The target is a cobalamin adenosyltransferase-like domain-containing protein from Bacteroidota: MAEQQLLGIGSRVKHPAYGDGVVIRLHKVAYDVCFMVYGIKQVGKEYDKWEIIDAVPAEEGVSFNEIEKSLIKVLRNFSDLQEITELGNRWEGGKLILEPGDPAKAKEMPIESFFHKIVMVRDRLRVMEQRINSSNLNDEEKVNLQQYITRIYGSLTSFNVLFKYKEDHFKGTKS

The starting design is a 72-residue minibinder: DEMDFEREAYVPNERRAKALKEAVRVMAENIQERLDSEGMSDYRVYLRFKEEYDPELKQVIVYVFFRIKKQQ

Predicted complex (target, then binder):
Amino acid sequence: MAEQQLLGIGSRVKHPAYGDGVVIRLHKVAYDVCFMVYGIKQVGKEYDKWEIIDAVPAEEGVSFNEIEKSLIKVLRNFSDLQEITELGNRWEGGKLILEPGDPAKAKEMPIESFFHKIVMVRDRLRVMEQRINSSNLNDEEKVNLQQYITRIYGSLTSFNVLFKYKEDHFKGTKS
Amino acid sequence: DEMDFEREAYVPNERRAKALKEAVRVMAENIQERLDSEGMSDYRVYLRFKEEYDPELKQVIVYVFFRIKKQQ
């Protein structure tokens, strides 16, 4: 193999001329890269004058979990408001197993996929808080609604063990 | 056996929303091509978007519905 690491779809780069971009398609000898300011440009796979911000490994086959990861990375590249929330290292590659109480087959999903759902709930709750705060509701109504959200955060603290950093933990009132 | 992905992205303007949708459409085409080449041509990629504007955040919300499902 004479080539550098092959970038997969969702990889983030910073080009000296075009700025920030995300890889969206692989061709035989080039990438299609969507740059925030300049749109889609082809960049040769041998090009080495850019900074690789976040590399996604190129896939040889089809993995639904890796496709989901790539979609998340692409969406995050286009959304400047979402902070990066990291899964604790010990959970990488792990599985969530839901075992039924009867002889039915257990359901499995990657812990990373489950974690993504938890973070999505948090992000949606944060938007709800902003909408409550900027609403025409009176102060008592705003406080009442915020208390439900605080109790929801409290219920979610059980999942704090998944987060890499304590700064990302849920904080709330237990119900 | 299937993949079902639903997520919203908050983007600053319509130009960014259009770029996001184009990027995901290109990804969907590439994934379908890979499914076909890997002998999984009985799987189909479905992709749909919804948009709305949030006047309080002054942002465009792009809802992405992405599914890979085995055809009958």

The site centers on a hydrophobic, helical stretch of the target that includes Phe64, Ile67, Leu71, Leu75 and Phe78. The binder covers it with a helix and three strands, and its helix also reaches the target loop around Val62. All structures and binding outcomes here are computed predictions, not experimental measurements.

## Trial 1: Positions 27 and 38

Met27→Phe with Glu38→Lys is expected to improve binding. In the binder's helix, Phe27 keeps target Ser70 and Leu71 and trades Ile9 and Val74 for Ile67. Lys38 stays against target Val62 and may suit that acidic loop better than glutamate. Neither edit is tested alone, and both enter the running best.

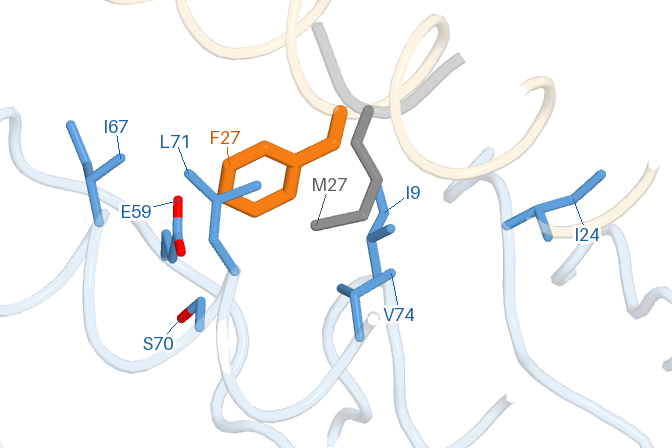
Met27→Phe, with the old side chain gray, the new one orange, and target residues including Ile67, Ser70 and Leu71 blue. Each close-up shows one of several predicted models, with close polar atoms joined by dashes; the description keeps to bonds found in a majority of the models.

## Trial 2: Positions 35 and 56

The predicted effect of Leu35→Tyr with Glu56→Val is favorable. Helix residue Tyr35 touches target Val62, as leucine does, and adds a hydrogen bond to its backbone. Loop position 56 goes from grazing the target to having no steady contact. The new bond is a plausible contributor, and both edits are kept.

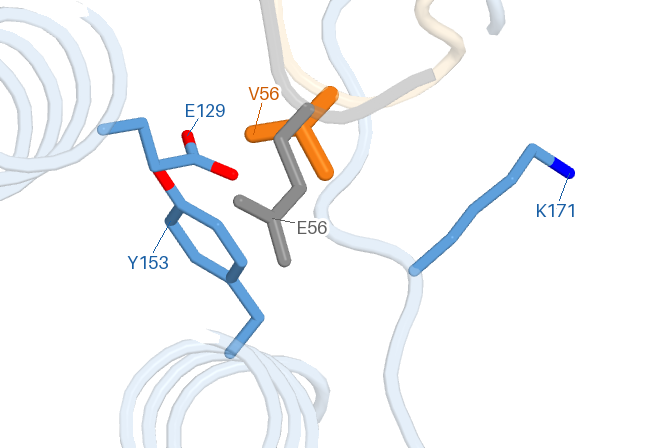
Glu56→Val, with the old binder overlaid on the new pose and target Glu129, Tyr153 and Lys171 drawn.

## Trial 3: Position 30

The Asn30→His variant probably binds about as well as the running best. On the helix, asparagine only brushes target Ile9, whereas histidine rests against target Arg25. The added contact brings no evident benefit, so Asn30 stays.

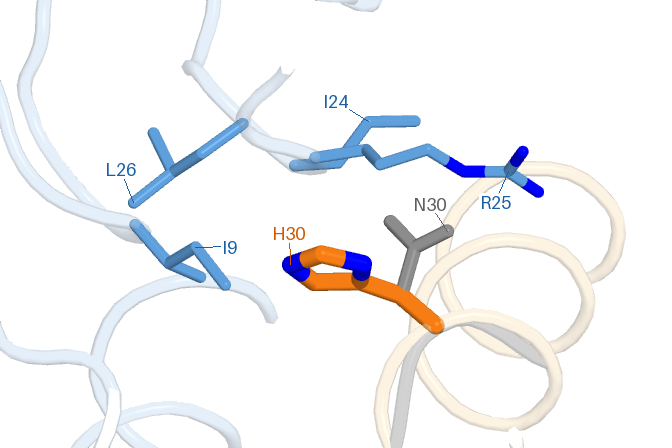
Asn30→His, with target Ile9, Ile24, Arg25 and Leu26.

## Trial 4: Positions 27 and 35

With Phe27→Met and Tyr35→Leu, the binder is predicted to bind far less tightly. Position 27 gives up target Ile67, although it regains Ile9 and Val74, and position 35 loses its hydrogen bond to target Val62. Binder Ala19, Val26 and Met40 also lose contacts, suggesting that the whole helix sits less well. Neither reversion is kept.

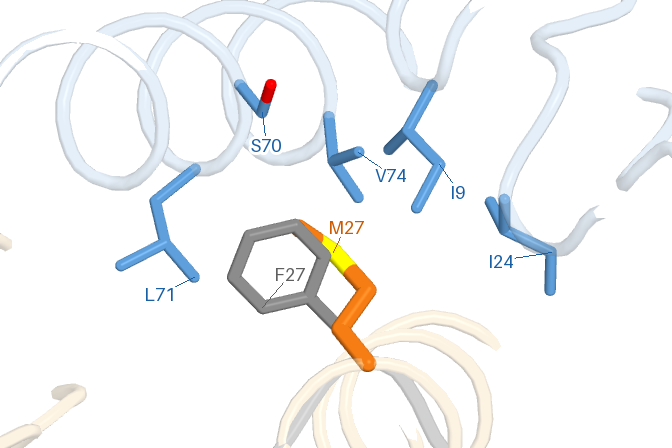
Phe27→Met, with target Ile9, Ser70, Leu71 and Val74.

## Trial 5: Position 38

Lys38→Met is expected to weaken binding. Both side chains touch target Val62, but binder Arg34 now loses target Glu60, and binder Met40 loses Val62. Lysine may help seat this region against the acidic loop in a way that methionine does not. Lys38 stays.

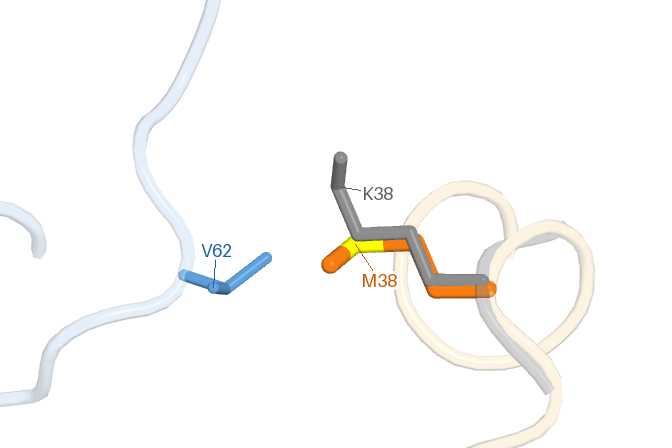
Lys38→Met, with target Val62.

## Trial 6: Positions 15 and 35

The computed effect of Arg15→Glu with Tyr35→Leu is unfavorable. Helix position 15 has no steady target contact in either form, while Leu35 has no hydroxyl to bond with the backbone of target Val62. That loss is a possible cause, though the charge reversal may also matter. Both edits are dropped.

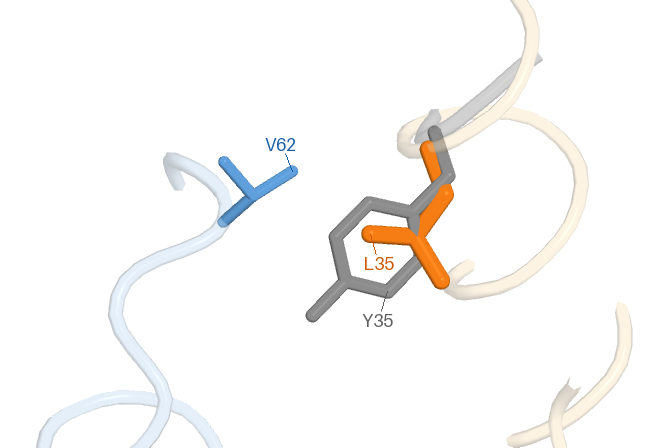
Tyr35→Leu, with target Val62.

## Trial 7: Positions 24 and 40

The variant with Val24→Ile and Met40→Glu is predicted to bind worse. Helix position 24 shifts from target Leu71 to Val74. Loop position 40 loses target Val62, as does binder Lys38. A carboxylate is likely a poor cover for valine, but the two effects cannot be separated, and neither edit is kept.

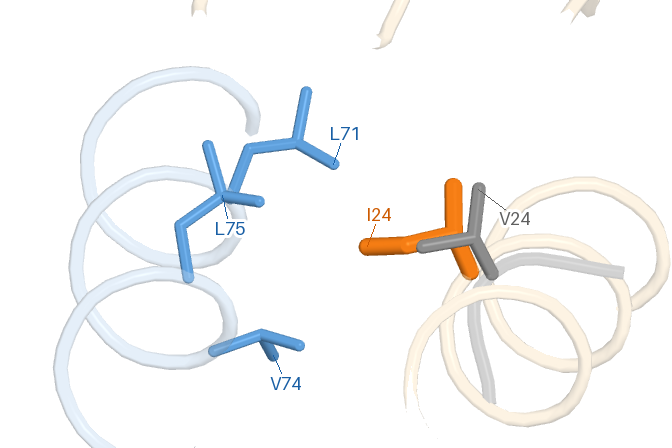
Val24→Ile, with target Leu71, Val74 and Leu75.

## Trial 8: Position 19

With Ala19→Leu, the modelled binder appears to bind more tightly. On the helix, alanine touches target Cys34 and Phe78; leucine keeps both and extends to Met36 and Gly39. The larger side chain seems to fill spare hydrophobic space. Binder Glu8 and Tyr10 also gain backbone hydrogen bonds to target Gln82. Leu19 joins the running best.

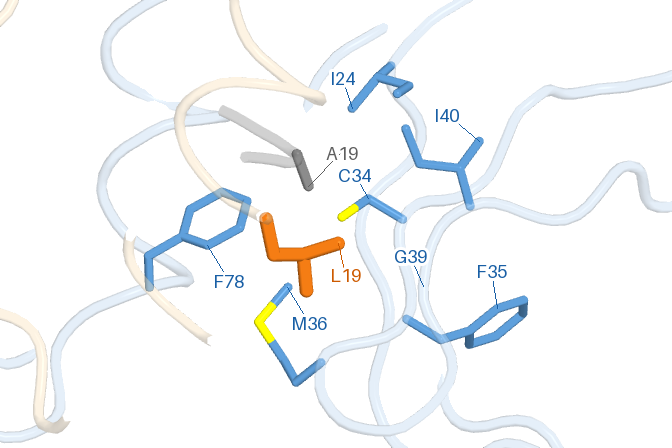
Ala19→Leu, with target Cys34, Met36, Gly39 and Phe78.

## Trial 9: Positions 8 and 23

Glu8→Tyr with Ala23→Gly is expected to weaken binding. In the first strand, position 8 exchanges its bonds to target Gln82 and Arg124 for contacts with His116 and Met120. Gly23 loses alanine's fit against target Ile24, Cys34 and Phe78, and glycine also tends to destabilize helices. Either edit could be responsible, and both are dropped.

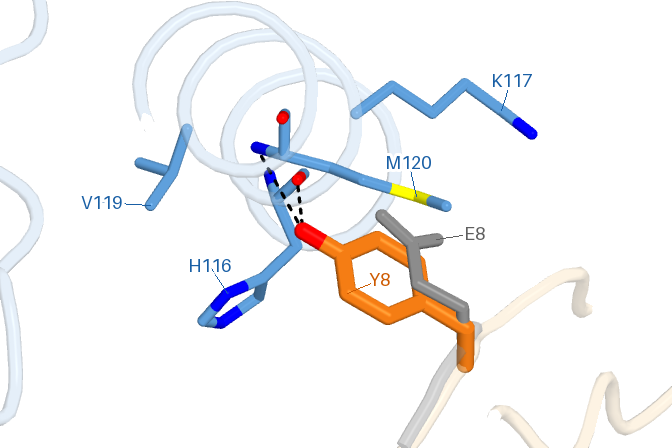
Glu8→Tyr, with target His116, Lys117, Val119 and Met120.

## Trial 10: Position 15

The predicted effect of Arg15→Phe is unfavorable. Arginine only grazes target Val37, and phenylalanine only grazes Met36 and Val37, so the ring probably stays exposed. Binder Tyr10 also loses its hold on target Gln82. Arg15 stays.

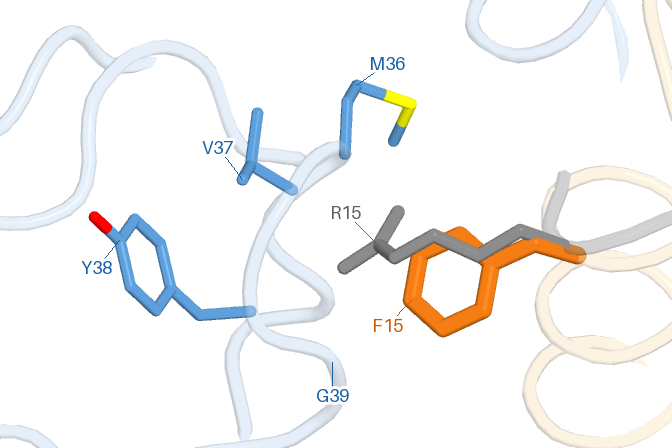
Arg15→Phe, with target Met36, Val37, Tyr38 and Gly39.

## Trial 11: Position 38

The Lys38→Tyr variant is predicted to bind about equally well. Tyrosine keeps the contact with target Val62 and adds a hydrogen bond to the backbone of Glu60. That bond, which methionine does not make, may offset the lost charge. The running best keeps Lys38.

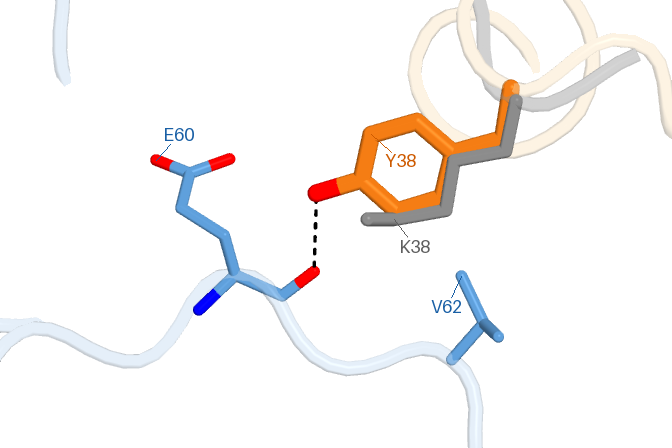
Lys38→Tyr, with target Glu60 and Val62.

## Trial 12: Positions 27 and 33

With Phe27→Asn and Glu33→Met, the modelled binder appears to bind far less tightly. Asn27 touches target Ile9 and hydrogen-bonds to Ser70 but abandons Ile67 and Leu71. Helix position 33 loses only a glancing contact with target Arg25. A small polar group in the hydrophobic center is therefore the likelier cause. Neither edit is kept.

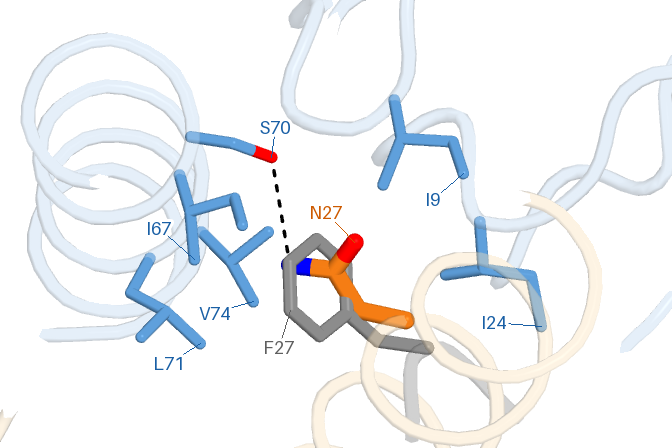
Phe27→Asn, with target Ile9, Ile67, Ser70 and Leu71.

## Trial 13: Positions 9 and 35

Ala9→Val with Tyr35→Leu is expected to leave binding about as it is. Position 35 loses target Ile67 and the hydrogen bond to Val62. Strand position 9, which only brushes target Gln82 as alanine, now meets Leu75. A gain may be cancelling a loss, and the running best is unchanged.

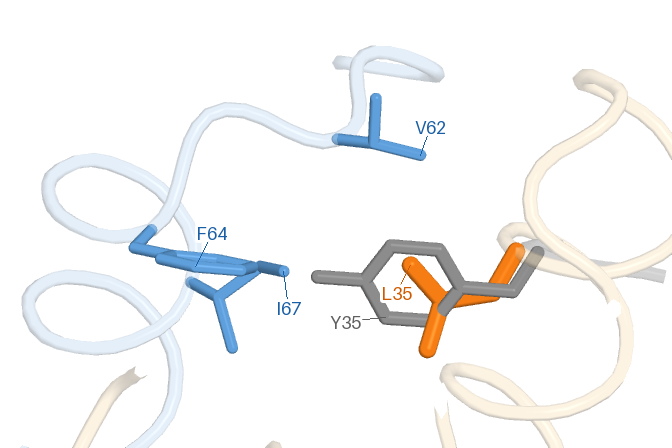
Tyr35→Leu, with target Val62, Phe64 and Ile67.

## Trial 14: Position 2

The computed effect of Glu2→Asp is neutral. At the start of the first strand, either acid only skims target Phe64, so shortening the side chain presumably changes little. Glu2 stays.

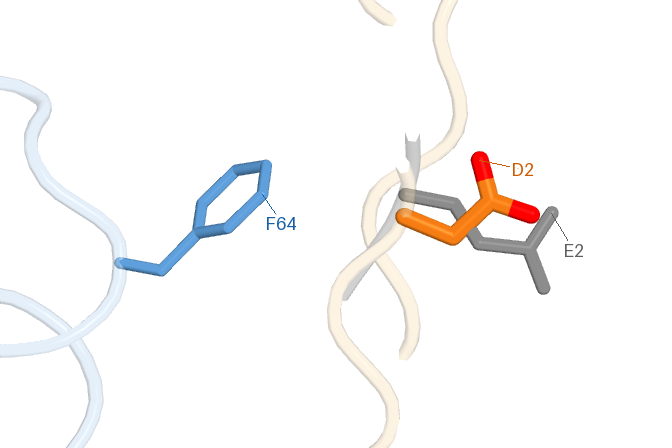
Glu2→Asp, with target Phe64.

## Trial 15: Position 8

The Glu8→Gln variant is predicted to bind better. Glutamine gives up the salt bridge to target Arg124 and the backbone hydrogen bond to Gln82, and lies against Met120 instead. Binder Tyr10 also loses target Gln82 and Val127. These contacts do not readily explain the gain, but Gln8 is carried forward.

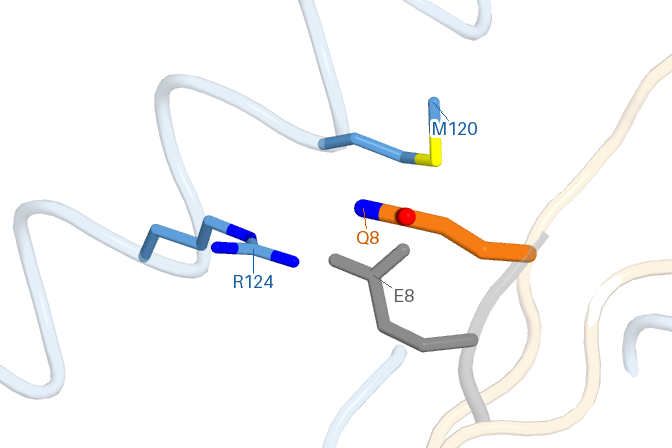
Glu8→Gln, with target Met120 and Arg124.

## Trial 16: Positions 27 and 34

With Phe27→Met and Arg34→Lys, the modelled binder appears to bind about as tightly. Met27 keeps target Ser70 and Leu71 and trades Ile9 and Ile67 for Val74. Further along the helix, Lys34 keeps target Val62 but loses Glu60 and the hydrogen bond to Gly61. Methionine thus seems an adequate hydrophobic filler in this setting. Neither edit is adopted.

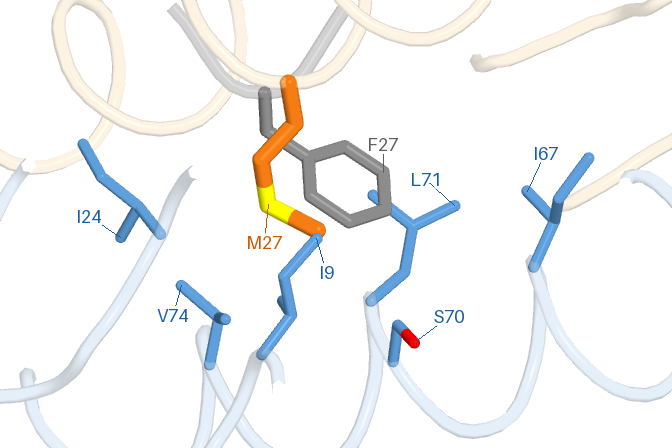
Phe27→Met, with target Ile9, Ile67, Ser70, Leu71 and Val74.

## What the target wants

The best design overall comes from trial 15 and carries Glu8→Gln, Ala19→Leu, Met27→Phe, Leu35→Tyr, Glu38→Lys and Glu56→Val. It is predicted to bind far better than the start, and its interface is modelled with confidence. Its sequence is: DEMDFERQAYVPNERRAKLLKEAVRVFAENIQERYDSKGMSDYRVYLRFKEEYDPVLKQVIVYVFFRIKKQQ

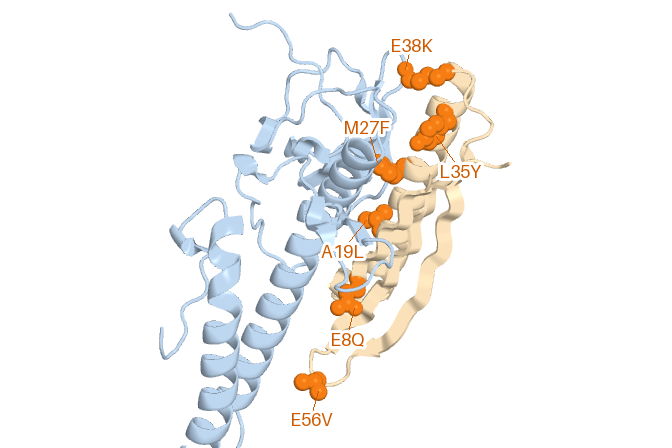
The final complex, with the target pale blue, the binder pale orange and the side chains that differ from the start as orange spheres.

The predictions favor hydrophobic cover across the center of the site. Leucine at binder position 19 fits against target Cys34, Met36 and Phe78. Position 27 favors a large nonpolar side chain over target Leu71, either phenylalanine or, in some settings, methionine. Binder Met3, Phe5, Leu20, Phe66 and Ile68 extend this surface, although no trial varies them.

Around target Val62, the predictions favor side chains that combine nonpolar contact with a polar tip: tyrosine at binder position 35, and lysine or tyrosine at 38. At position 8, they prefer glutamine to glutamate despite the lost salt bridge.

They disfavor phenylalanine at the peripheral position 15 and methionine at 38. On the weaker evidence of paired edits, they also argue against asparagine at 27, glycine at 23 and glutamate at 40, each of which gives up hydrophobic contact with the target.